Scientist: The target is a histidine phosphatase family protein: MIRHGQSLVNLEGWNQGNTDEGLTDLGQRQAAALAHWLPTKLPTMDILYCSTMRRALETAAPLCAAYNITLQREDRLREVGNNRLDHSPYPNDDLPRDYADYWGSERPFNSITPAMGEGESWMHFRTRVGSFLEEIVQRHRQQTVVAICHGGVVEAAFDHIFNVGPWRRCEVWLRNSGITQFEYVEHPRRETWRLHYHDRADHLNDL

The starting nanobody, numbered sequentially, is: DVQLQASGGGSVQAGGSLRLSCVASQNISDLSFTGWYRQVPGSQRERVALIAGDLEFYAGSVEGRFTISRDNAKNSIYLQMNNLKPEDSAVYYCRAYGRRVYWGQGTQVTVSS

Colleague: All structures and binding changes here are computational predictions, not experimental observations.

Scientist: The first variant changes the binder's A to F at position 52 and F to K at 57, in CDR2. A52 grazes target A61, while F57 rests against target L57, E58 and A61. Is affinity likely to rise or fall?

Colleague: Likely to fall sharply, with no reliable pose. Crowding at 52 or lost aromatic packing at 57 could be responsible.

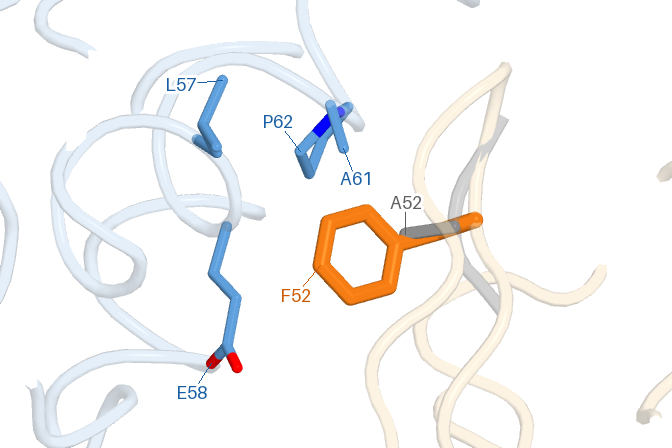
A to F at 52, overlaid on the earlier pose near target A61, with the old side chain gray, the new orange and target residues blue. Only one of the repeated predictions is pictured each time, with dashes for its possible hydrogen bonds; some don't hold up in repeat predictions, and the text doesn't count them.

Scientist: Next is A to V at 52, with R to Q at 95 in CDR3. R95 forms a salt bridge with target D25 and a hydrogen bond with Q28. What happens to binding?

Colleague: Predicted binding is greatly reduced, and placement is uncertain. Neutral glutamine cannot keep that bridge, though valine may also contribute.

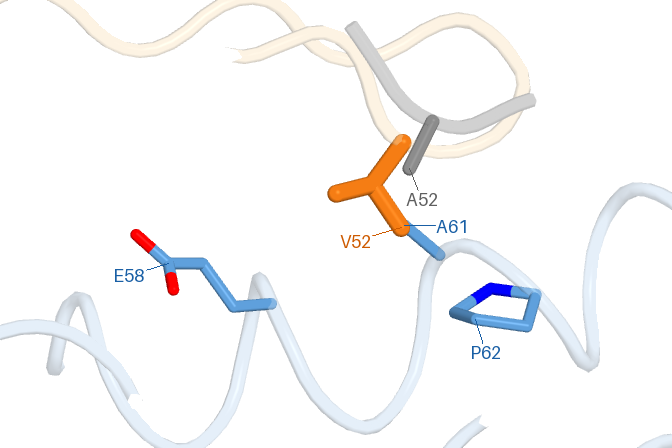
A to V at 52, overlaid on the earlier pose near target E58, A61 and P62.

Scientist: Is L to N at 50 with L to P at 55 worth pursuing? In CDR2, L50 brushes target Q28 and E58, and L55 contacts target A61.

Colleague: No, it is predicted to bind far worse, without a dependable pose. Both hydrophobic leucines go, and proline may distort the loop.

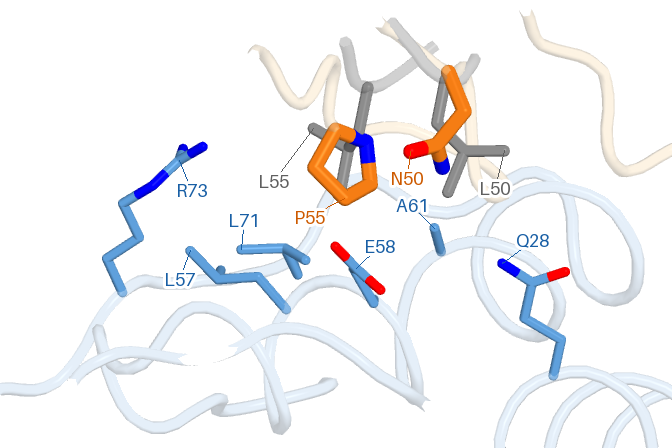
L to N at 50 and L to P at 55, overlaid on the earlier pose near target Q28, E58 and A61.

Scientist: Take S to M at 32 in CDR1, with L to E at 55. The originals touch target A32 and A61, respectively. Gain or loss?

Colleague: A large predicted loss. M32 adds target H36, and E55 meets target L71 and forms a salt bridge with R73. Binder R47 nears the similarly charged target R54, but the contacts don't clearly explain the loss.

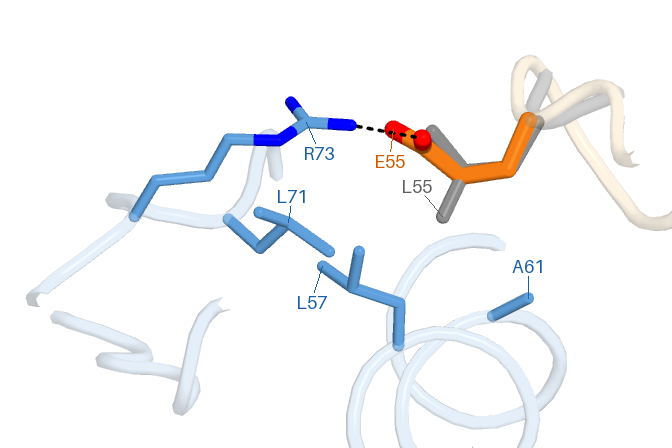
L to E at 55, with target L71 and R73.

Scientist: Summarise F to Y at 57 with R to E at 95, altering the ring against target L57 and the bridge to target D25.

Colleague: Much weaker predicted binding, with no trustworthy pose. Glutamate probably repels D25; tyrosine's effect cannot be separated.

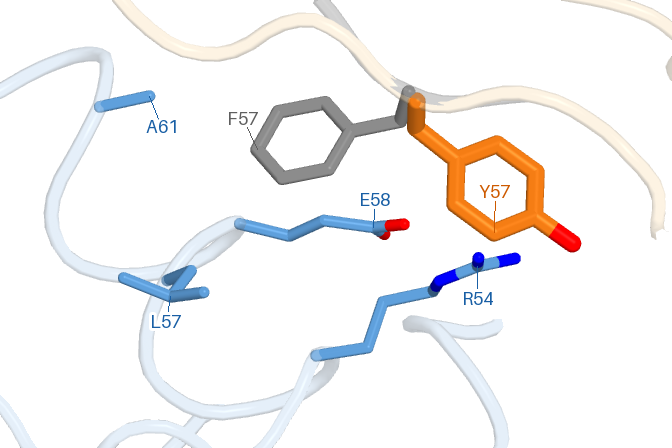
F to Y at 57, overlaid on the earlier pose near target L57, E58 and A61.

Scientist: Are F to L at 33 and Y to E at 97 promising together? CDR1's F33 sits against target Q28, A31 and P62, and CDR3's Y97 against target R29 and A32.

Colleague: No, expected binding is far poorer and the pose unresolved. Leucine may underfill the ring's space, or glutamate may be costly to bury.

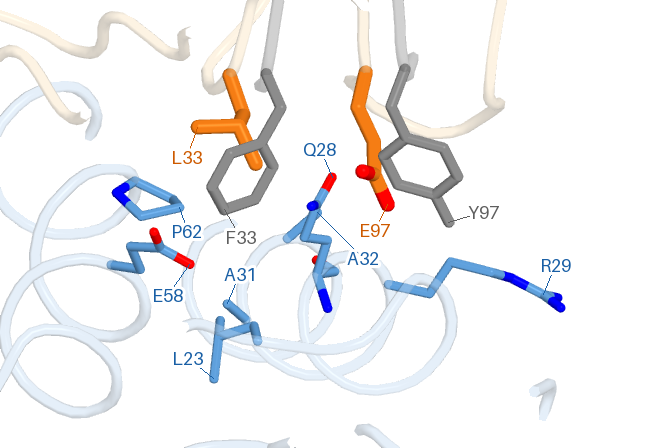
F to L at 33 and Y to E at 97, with target Q28, R29 and P62.

Scientist: How does affinity fare with A to W at 52 and F to R at 57, both beside target A61?

Colleague: It likely drops steeply, and no convincing pose emerges. Again, bulk at 52 accompanies charge at 57, and either could disrupt packing.

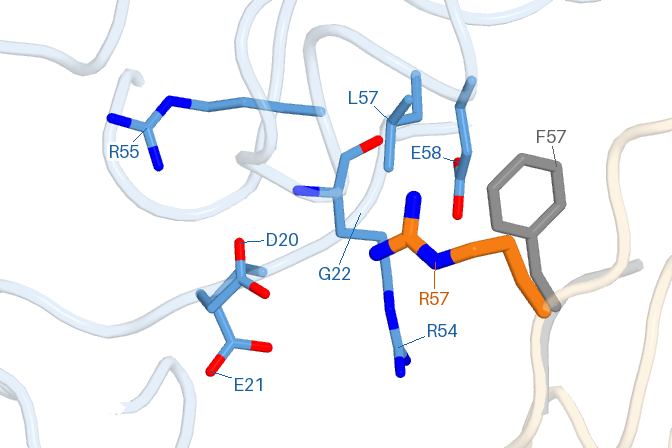
F to R at 57, overlaid on the earlier pose near target R54, L57 and E58.

Scientist: What follows from F to W at 57 and Y to F at 97, exchanging the rings against target L57 and R29, respectively?

Colleague: Modelled binding is greatly reduced. F97 adds target Q28, but W57 shifts to target R54. The salt bridge from framework R47 to target E58 disappears, as does binder L55's packing. The larger ring may displace the binder.

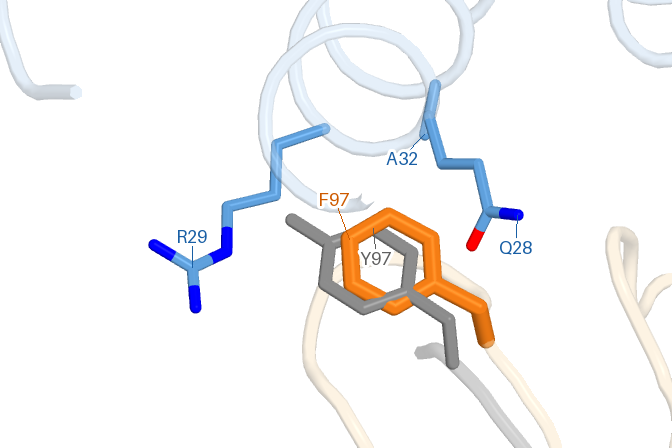
Y to F at 97, with target Q28, R29 and A32.

Scientist: Is L to Y at 55 with F to Y at 57 worthwhile? Both originals lean on target A61.

Colleague: No, computed binding is far worse, with no settled pose. This patch may not accommodate extra bulk or hydroxyl groups.

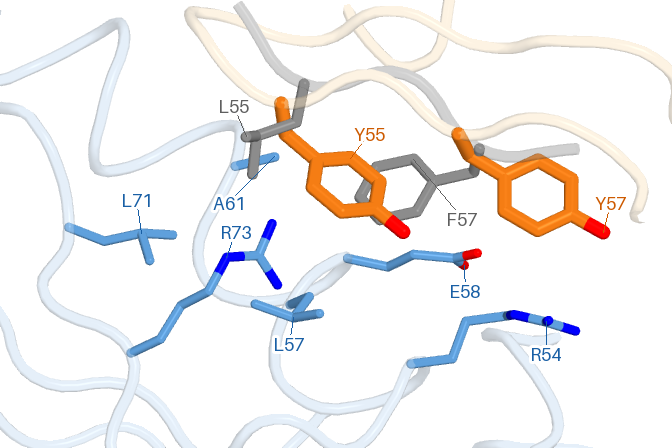
L to Y at 55 and F to Y at 57, with target L57 and A61.

Scientist: At that same patch, assess L to I at 55 with F to Q at 57.

Colleague: A large affinity loss is likely, and the pose is doubtful. Polar glutamine probably replaces the ring poorly, though isoleucine's branching could matter.

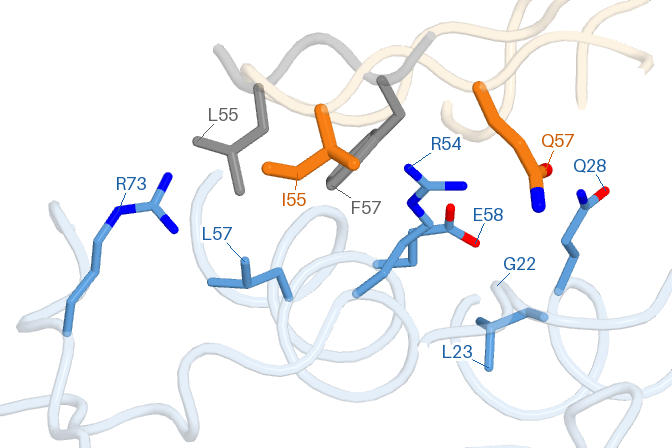
L to I at 55 and F to Q at 57, with target L57 and E58.

Scientist: What about F to N at 33 with G to F at 53? F33 contacts target Q28, A31 and P62; CDR2's G53 skims target A61 and A65.

Colleague: Much reduced predicted binding, without reliable placement. Removing one ring may leave a gap, while adding the other may crowd the target helix.

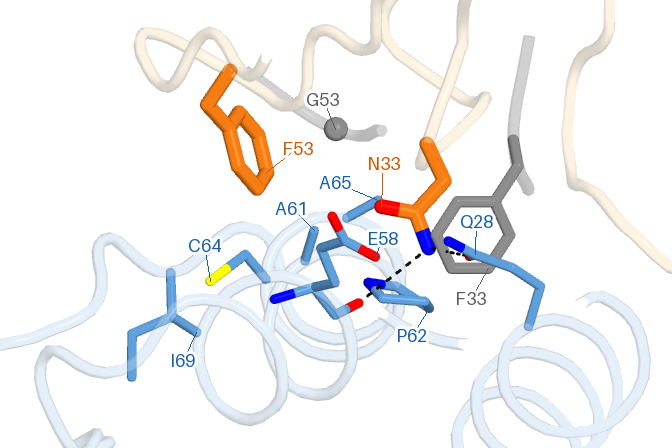
F to N at 33 and G to F at 53, with target Q28, P62 and A65.

Scientist: Is F to G at 33 with Y to N at 58 useful? Besides that same ring, it replaces CDR2's Y58, which has a backbone hydrogen bond with target R54.

Colleague: No, it is expected to bind far worse, with no clear pose. Backbone bonds can survive substitution, so lost F33 packing seems the likelier cause.

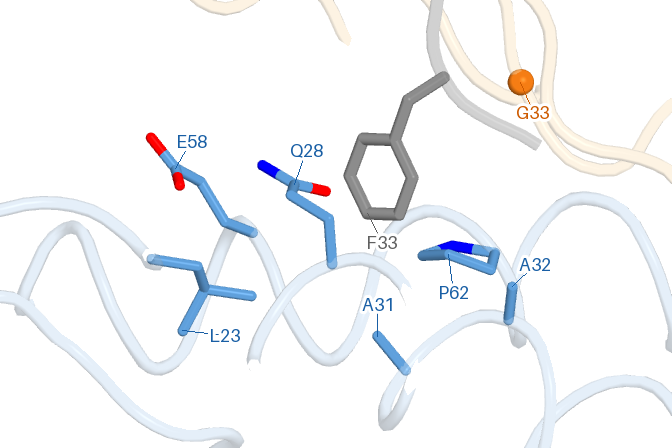
F to G at 33, with target Q28, A31 and P62.

Scientist: Assess S to A at 32 with Y to V at 97. Both originals touch target A32, and Y97 also meets target R29.

Colleague: A large affinity gain is predicted, making this the best design so far. Binder A32 touches target A32 and P62, and V97 contacts target Q28 and R29. Binder F33 adds target E58, and binder V101 reaches target R29. Smaller nonpolar side chains may allow closer seating, although binder R47 approaches the positive target R54.

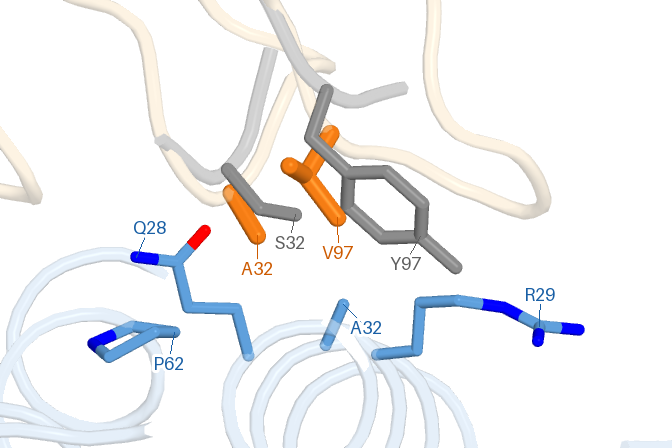
S to A at 32 and Y to V at 97, with target Q28, R29, A32 and P62.

Scientist: Keeping both, what do A to G at 52 and V to I at 101 do? Here A52 rests on target A61, and CDR3's V101 on target R29.

Colleague: They enhance predicted binding, so both join the best design so far. G52 only grazes target A61, while I101 spans target D25 and R29. Framework Y37 gains a hydrogen bond to target Q28, and the two arginines separate. Isoleucine's reach, room freed by glycine, or both may help.

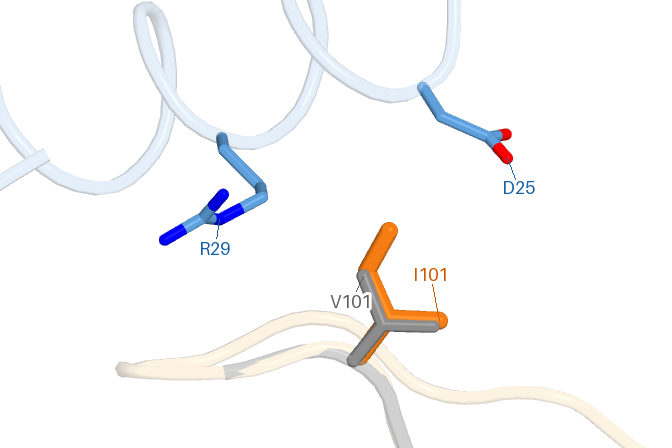
V to I at 101, with target D25 and R29.

Scientist: Is adding L to F at 31 and G to D at 98 worthwhile? CDR1's L31 has no consistent target contact; CDR3's G98 brushes target A32.

Colleague: Not for binding, which is predicted to stay about the same, so neither is kept. F31 makes no lasting contact and D98 only skims target R29 and A32, suggesting both are peripheral. Binder R99 gains a backbone hydrogen bond with target R29, without evident benefit.

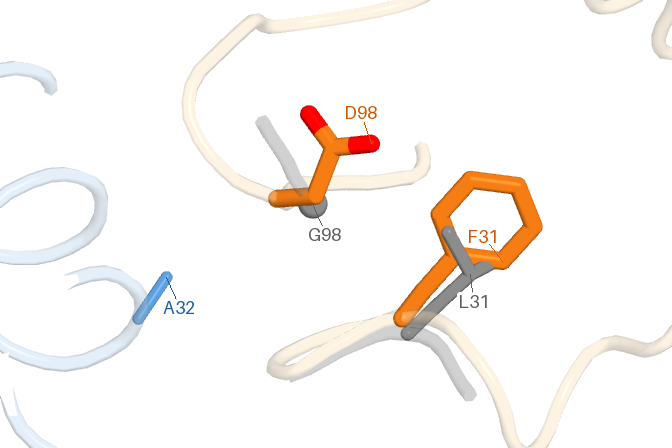
L to F at 31 and G to D at 98, with target A32.

Scientist: Which design is best overall?

Colleague: The one carrying A32, G52, V97 and I101, predicted to bind far better than the start: DVQLQASGGGSVQAGGSLRLSCVASQNISDLAFTGWYRQVPGSQRERVALIGGDLEFYAGSVEGRFTISRDNAKNSIYLQMNNLKPEDSAVYYCRAVGRRIYWGQGTQVTVSS

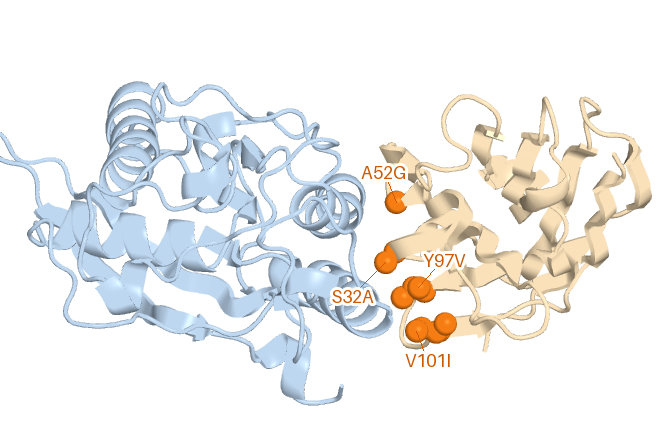
The final complex, with the target pale blue, the binder pale orange and substituted side chains as orange spheres.

Scientist: What does this target want from a binder?

Colleague: The predictions favor close nonpolar packing on its helices: binder F33 against target A31 and P62, and binder L55 and F57 around target A61. Binder R47 and R95 supply positive charges for target E58 and D25, while binder Y37 and R95 hydrogen-bond to target Q28.

They also favor small binder residues at 32 and 52, and branched aliphatic ones at 97 and 101. They disfavor enlarging 52 or replacing F33, L55, F57 or R95, although every substitution comes paired, so these individual preferences remain inferences.